# Minibinder design against a Micromonosporaceae NUDIX hydrolase

The target was a NUDIX hydrolase from Micromonosporaceae.

Target sequence: MYRFCGGCGTEFVDQSWPRLCASCGQYTFRGPKPLVKAVVPVARGRLMVARRDIEPRRGGLELPGGYIELGETWQEAMVRELREETGLVFGAGQVALHSVRSVGEFVTVFGLLPEIVELPTQRTEEASEFLALDGAVEMAFPSHHELVAEYFATGS

Starting minibinder: PNKALIAVEELAEKIKDPKIKSQLYSVKSLLQYLLEEEPEDKEGIVQAVEMQMDVVDTIDTNDPDILQAIEKAKRRLRILRKENTDI

Backbone model:
């Protein structure tokens, strides 16, 4: 994808980052990928997770979330992803910062949402079901697994 | 068939501006390539699709059918991006 300069179309001769176009002198940059993931407490000390209905790792458990898009705050991305994946509706002002973690090529912002009483019941394109965990379990992704384990280990 | 490809094609069919329409069919061609050829750089192709979909921001309309088609295409592309990266 980054074979050619976005400014003039000349093929890069330098394979390092950032890439300098030999023809027009414009730099091309890349950076880590920005994600948000939702920490949604459920009554009685539980935590909402979703069963993935998309690849990779379809059928595994995850925290809802996705990419932060240009033009939105991370809180806005959080509530948009929750609406899309779970049907739950929050305001961006209800999202508190839980933690920020760097794993591989990602920077992930974990946001804490207000506690809910009942899980969503309707499946979505991305999630086949929702569960309220009462303790740590195996998660589809290592960063989600670590967060869930820490969530329950802190005892609140 | 890929739901993102279908959504982009449906949007393209609703657009009258020939330049925007042509750009959307180019996006469709990239999506067909991704689906049919399973390229080594799937993530790069998806990124190119997302960058080229910026053309929908130039559509100036109040037509609710077109606005809905834009939102549907964007939503399907967000899912496609998740499917083609390890998050």
């Amino acid at each position: 994808m980054y074979r050619f300069c976005g400014g003039c179309g000349t093929e890069f001769v330098d394979q390092s980052w950032p890439r300098l176009c030999a023809s027009c002198g414009q730099y091309t940059f890349r950076g880590p990928k920005p994600l948000v993931k939702a920490v949604v407490p459920v009554a009685r000390g539980r935590l909402m997770v979703a069963r993935r209905d998309i690849e990779p790792r379809r059928g595994g458990l995850e925290l809802p979330g996705g990419y932060i898009e240009l033009g939105e705050t991370w809180q806005e991305a959080m509530v948009r992803e929750l609406r899309e994946e779970t049907g739950l509706v929050f305001g961006a002002g209800q999202v508190a910062l839980h933690s920020v973690r760097s794993v591989g090529e990602f920077v992930t912002v974990f946001g804490l949402l207000p506690e809910i009483v009942e899980l969503p019941t309707q499946r979505t394109e991305e999630a086949s079901e929702f569960l309220a965990l009462d303790g740590a379990v195996e998660m589809a992704f290592p960063s989600h697994h670590e967060l869930v384990a820490e969530y329950f280990a802190t005892g609140s | 068939p890929n739901k993102a490809l279908i959504a982009v094609e449906e949007l393209a069919e609703k657009i009258k501006d020939p330049k925007i329409k042509s750009q959307l069919y180019s996006v469709k061609s990239l999506l067909q390539y991704l689906l049919e050829e399973e390229p080594e750089d799937k993530e790069g192709i998806v990124q190119a699709v997302e960058m080229q979909m910026d053309v929908v921001d130039t559509i100036d309309t109040n037509d609710p059918d077109i606005l809905q088609a834009i939102e549907k295409a964007k939503r399907r592309l967000r899912i496609l991006r998740k499917e083609n990266t390890d998050i």

All structures and binding outcomes here are computational predictions, and none was measured.

## Helix 4 and the target's glutamates

The first design combined R78L and R81E in the binder's helix 4, and was predicted to be very harmful relative to the start. R78 had formed salt bridges with target E69 and E84, while R81 lay against target Y67. The variant could not be placed reliably, perhaps because it removed two positive charges and added a negative one beside an acidic surface.

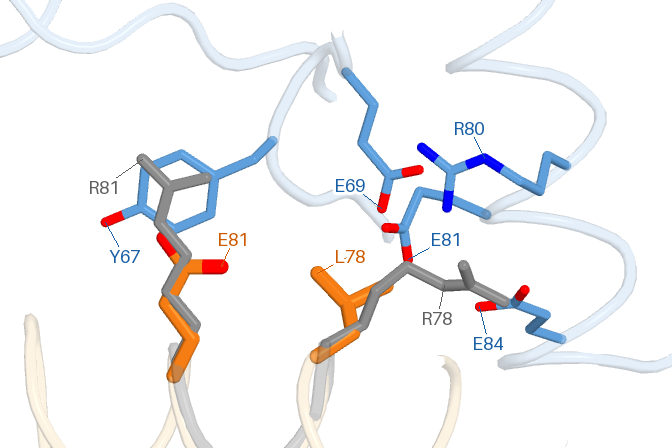
R78L and R81E laid onto the earlier pose near target Y67, E69 and E84, with old side chains gray, new ones orange and target residues blue. In every panel, a dashed line is a polar contact in that particular model; the text follows the consensus of the predictions, so the two can differ.

I79Y with R81L was also predicted to do great harm. Binder I79 had rested against target E125 and E126, and R81 against Y67. No dependable complex emerged. Tyrosine may have been too bulky, or leucine a poor substitute for the long arginine.

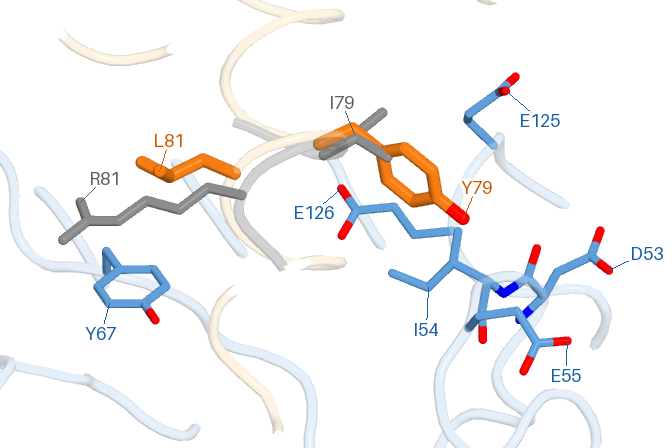
I79Y and R81L laid onto the earlier pose near target Y67, E125 and E126.

For R75L with K82R, the prediction was again strongly harmful. Binder R75 had hydrogen-bonded to the backbone of target E84. K82 had bonded to the backbone of target G65 and formed salt bridges with target E81, E85 and E126. The binding mode became uncertain. Arginine keeps the charge, but its broad tip may not fit where lysine's compact amine did, and the lost R75 bond could also have mattered.

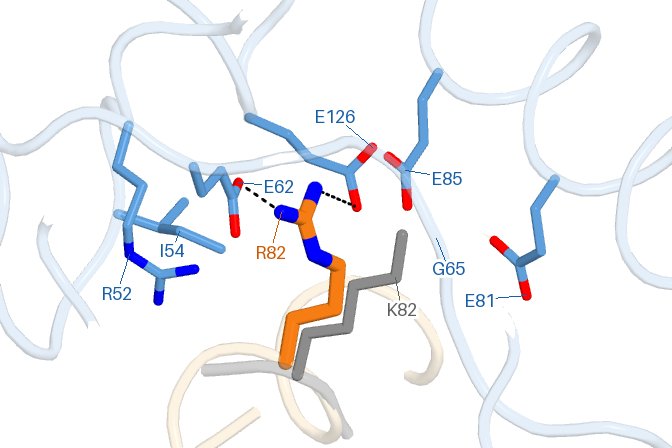
K82R among target G65, E81, E85 and E126.

R78A and E83Q together were predicted to be very harmful, so the start remained the running best. Alanine could not reproduce the salt bridges of binder R78, whereas glutamine was similar in size to the E83 that had touched target I54. That made R78A the likelier cause of the unresolved pose.

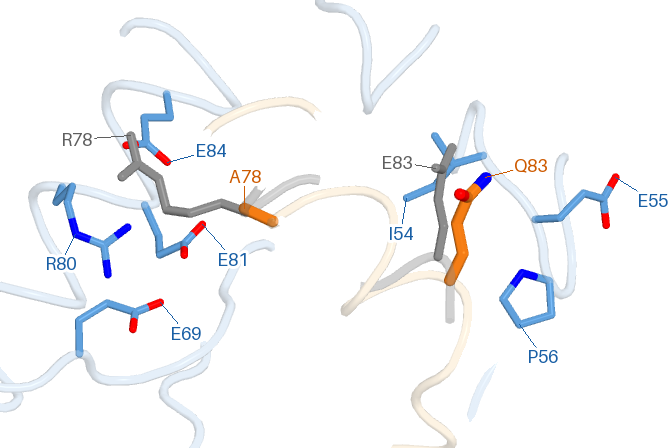
R78A and E83Q near target I54, E69 and E84.

The pair R76Q and E83K was predicted to be helpful and became the running best. Binder Q76 replaced a salt bridge to target E125 with a hydrogen bond, K83 kept the contact with target I54, and binder D86 came to rest on target P56. The I54 contact accepted either charge, suggesting that it used the side chain's hydrocarbon stem. Neither mutation could be credited alone.

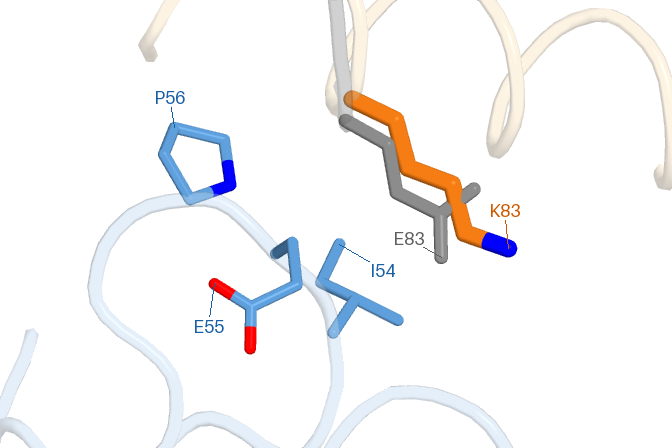
E83K beside target I54, E55 and P56.

Adding R75Y, R78Y and I79A to that design was predicted to be severely harmful. Binder R75 had only grazed the target in the running best, but R78 still paired with target E84, and I79 lay against E125 and E126. The model found no convincing arrangement, plausibly because both charge pairing and close fit were reduced.

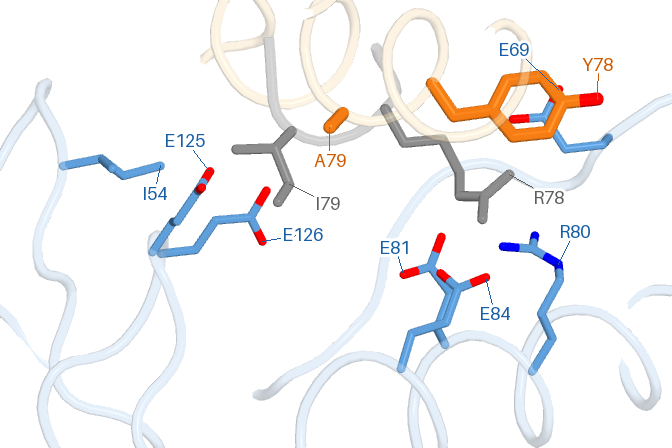
R78Y and I79A near target E69, E84, E125 and E126.

## Helix 3, the tail and the target's N-terminus

The next design carried E43Q, I79L and K83S, with a very harmful predicted outcome. Binder E43, in helix 3, had touched target M1 and paired with target K33, though it also sat near the like-charged E105. Glutamine removed that charge, leucine altered the shape facing target E125 and E126, and serine shortened the reach toward I54. The pose was unreliable, and the cause could not be assigned.

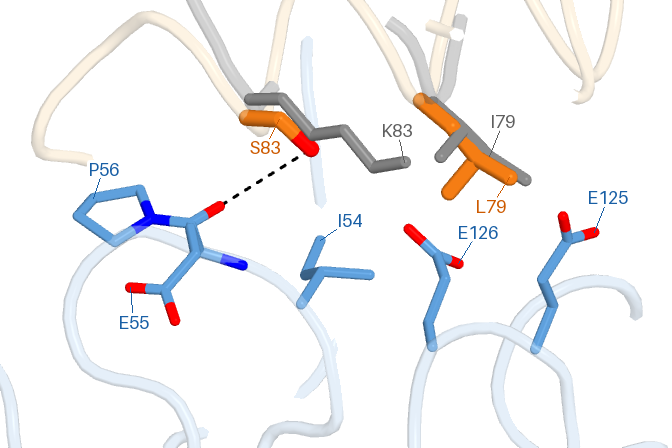
I79L and K83S near target I54, E125 and E126.

Q47F with I79V was likewise predicted to be highly harmful. Binder Q47 had lain against target Y2, but an aromatic partner for that ring yielded no trustworthy complex. Phenylalanine gave up glutamine's hydrogen-bonding ability, while valine trimmed the side chain facing target E125 and E126. Either could have been responsible.

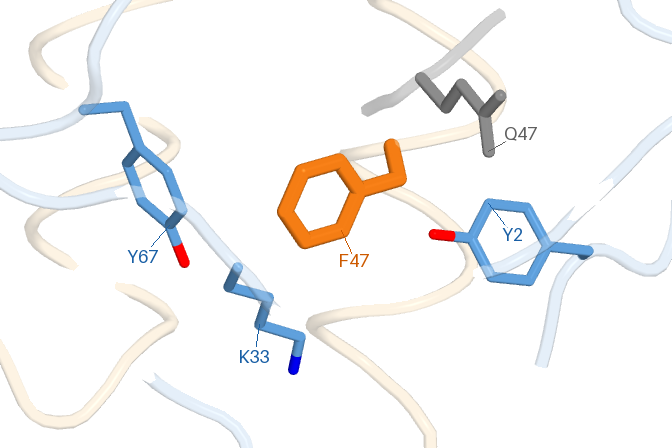
Q47F near target Y2, K33 and Y67.

N84Q and I87F were predicted to be helpful, and both were carried forward. Binder residue 84 had no persistent target contact before or after. At the tip of the tail, I87 had touched target L35 and F106, whereas F87 met L35, Y67 and F141. Binder T85 also settled against target Y67 and F106, and D41 bonded to the backbone of M1, although K82 lost contact with I54. A better fit of the ring in this hydrophobic pocket was a plausible explanation, though I87F was not tested alone.

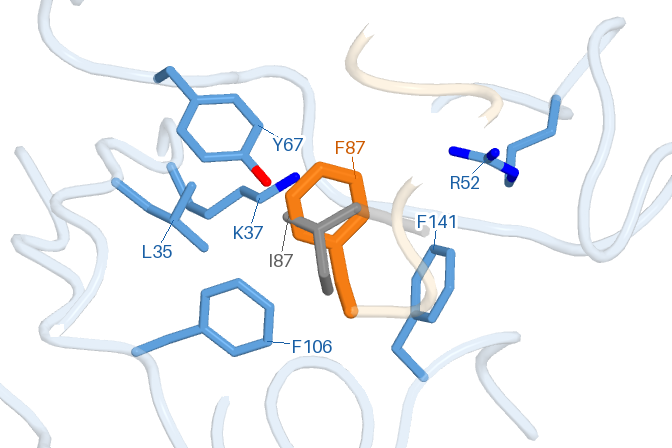
I87F among target L35, Y67, F106 and F141.

A design with E37K, E50Q and the reversion K83E was predicted to be helpful too, and took over as the running best. Binder residues 37 and 50 made no lasting target contact in either form, and E83 still touched target I54. The changes appeared elsewhere: binder L30 and L34 closed against target F4, and E38 paired with target R3, while D41 lost its contacts with M1 and Y2. The gain may have come from this rearrangement around the target's N-terminus, but the mutated residues' own contacts did not explain it.

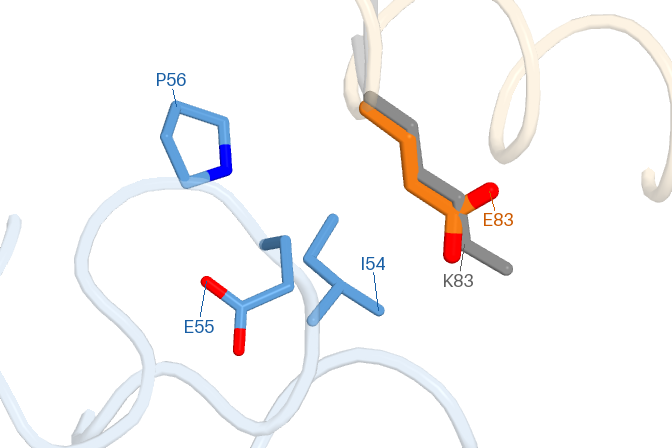
K83E beside target I54, E55 and P56.

E43K with Q47R was predicted to be harmful. Binder K43 turned the repulsion from target E105 into a salt bridge, but gave up touching M1 and bonding to its backbone. Q47 had contacted target Y2 and F4 and hydrogen-bonded to the backbone of R3 and F4, whereas R47 kept only Y2. The new charge pair apparently did not make up for the looser hold on the N-terminus.

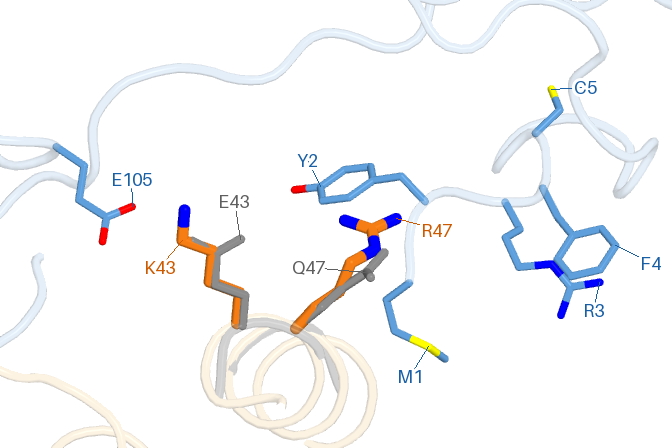
E43K and Q47R near target M1, Y2, R3, F4 and E105.

## The acidic patch and the sites around it

The combination of E38W, Q76E and R78E was predicted to be very harmful. Tryptophan could not keep binder E38's salt bridge to target R3. The other mutations put negative charges where Q76 had bonded to target E125 and R78 had paired with E69 and E84. Repulsion probably contributed to the lack of a credible pose.

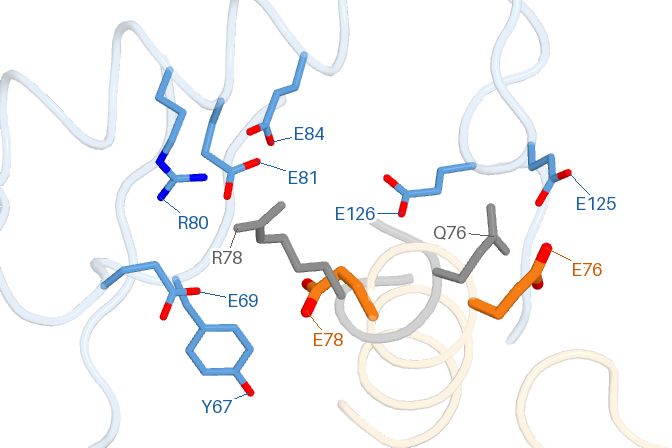
Q76E and R78E near target E69, E84 and E125.

R78T with F87L also gave a strongly harmful prediction. Binder T78 no longer held any steady contact, forfeiting the salt bridges to target E69 and E84. L87 kept target L35 and picked up F106 but lost K37 and F141, and binder T85 no longer lay against Y67. New contacts from binder R75 and K82 to target E126, and from K82 to I54, seemingly did not compensate.

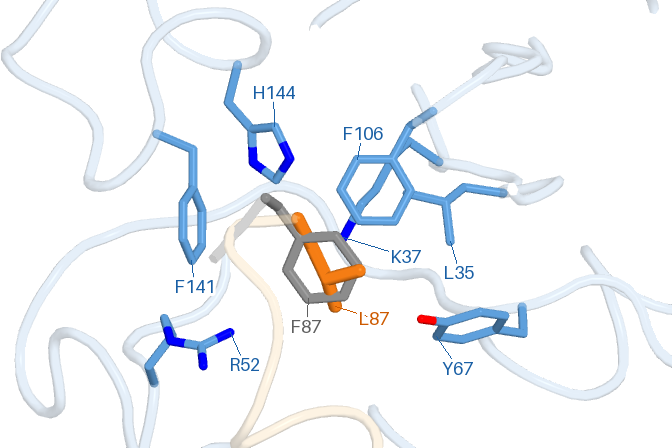
F87L among target L35, K37, F106 and F141.

Great harm was predicted for Q47V with R81N. Binder V47 touched only target M1, and its side chain could not make glutamine's backbone bonds. Binder L30 and L34 also left target F4, and E38 parted from R3. N81 still met target Y67 but lacked the salt bridge that R81 made with E69 in the running best. Both regions of the interface thus appeared weakened.

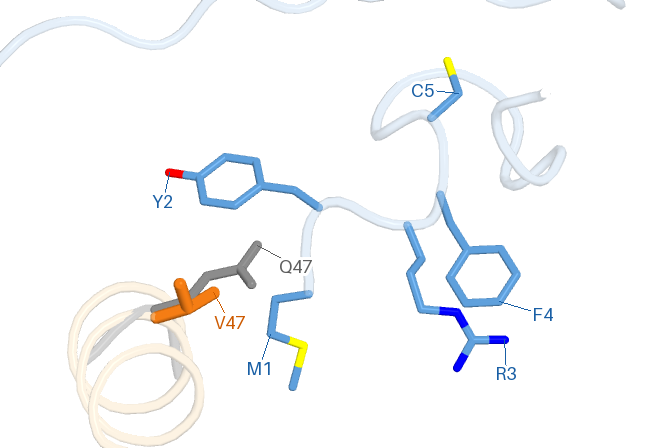
Q47V beside target M1, Y2, R3 and F4.

R81Q and F87W were predicted to be very harmful as a pair. Binder W87 retained the phenylalanine's contacts, added target G66 and Y67, and bonded through its backbone to S143. Q81 stayed against target Y67 but lost the salt bridge to E69, and binder R78 no longer lay against E69. The looser grip on that glutamate may have outweighed the fuller pocket, or tryptophan may itself have fitted poorly.

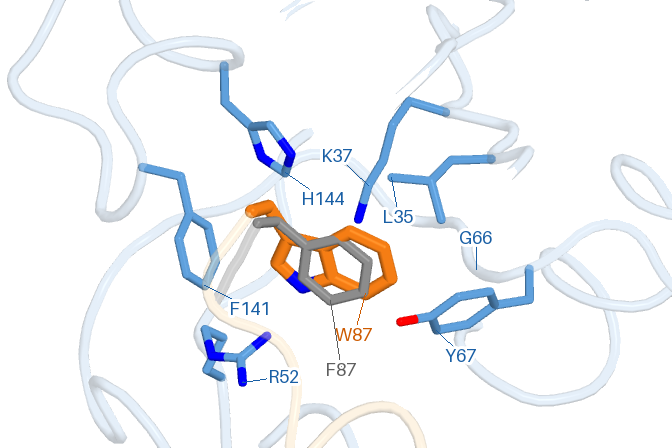
F87W among target L35, K37, G66, Y67 and F141.

The predicted effect of E43D with I79D was severely harmful. Binder D43 preserved the contacts with target M1 and paired with K33, while remaining near E105. D79 placed a negative charge beside target E125 and E126, and binder Q76 lost its hydrogen bond to E125. Repulsion at position 79 was the more likely cause.

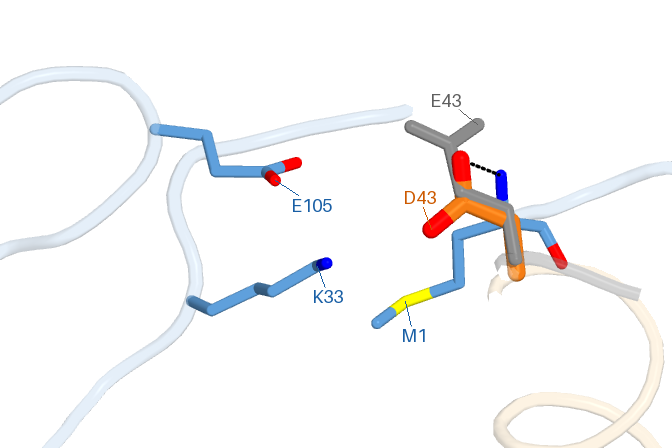
E43D near target M1, K33 and E105.

Q47T with R78W was predicted to be highly harmful. Binder T47 had no stable contact with the target, and L30 lost target F4. W78 still lay against target E69 and R80, and binder F87 gained target Y67, but the salt bridges from position 78 were gone. Bulk seemed not to replace charge, although the shortened residue 47 may have shared the blame.

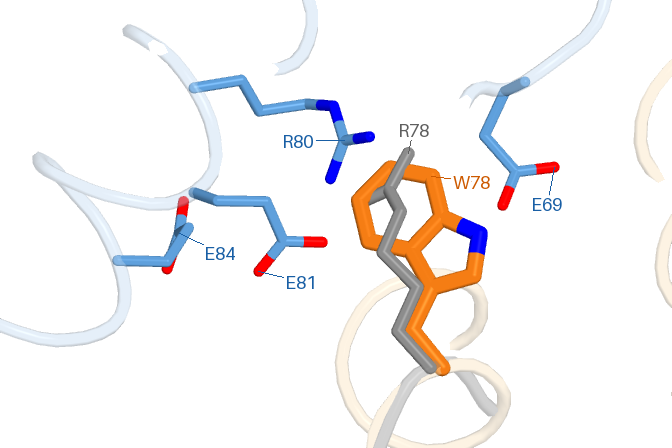
R78W near target E69, R80, E81 and E84.

## The interface as a whole

The best design overall carried E37K, E50Q, R76Q, N84Q and I87F, with position 83 back at glutamate. It was predicted to bind much better than the start, through a confidently modelled interface.

Final sequence: PNKALIAVEELAEKIKDPKIKSQLYSVKSLLQYLLEKEPEDKEGIVQAVQMQMDVVDTIDTNDPDILQAIEKAKRQLRILRKEQTDF

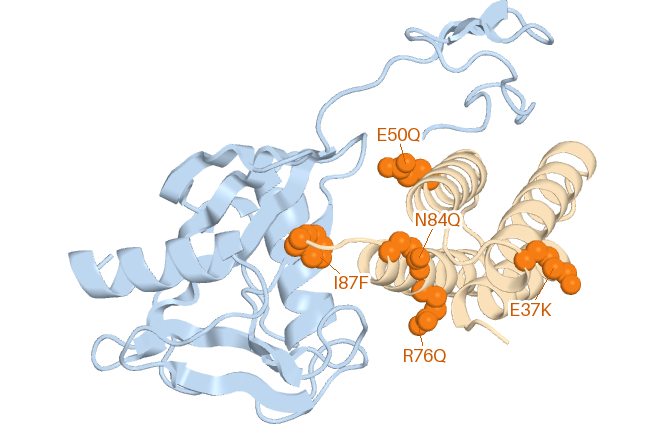
The final complex, with the target pale blue, the binder pale orange and side chains that differ from the start as orange spheres.

The predictions favored positive side chains on binder helix 4 facing the target's glutamates: R78 for E69 and E84, R81 for E69 and the Y67 ring, and K82 for E81, E85 and E126. Between them, binder 79 was best left as isoleucine. Neutral glutamine served at 76, and a long side chain of either charge at 83 could rest on target I54. In the tail, phenylalanine at 87 suited the pocket of target L35, K37 and F141, with binder T85 against Y67 and F106.

At the target's N-terminus, the predictions favored binder Q47 for backbone hydrogen bonds, E43 against M1, leucines at 30 and 34 against F4, and acidic residues at 38 and 41 for R3.

They disfavored replacing R78, R81, I79 or Q47, adding negative charge beside the glutamates, and trading existing polar bonds for extra bulk. Because every design changed several residues, these preferences were inferred from combinations, and were firmest at positions where varied substitutions gave the same outcome.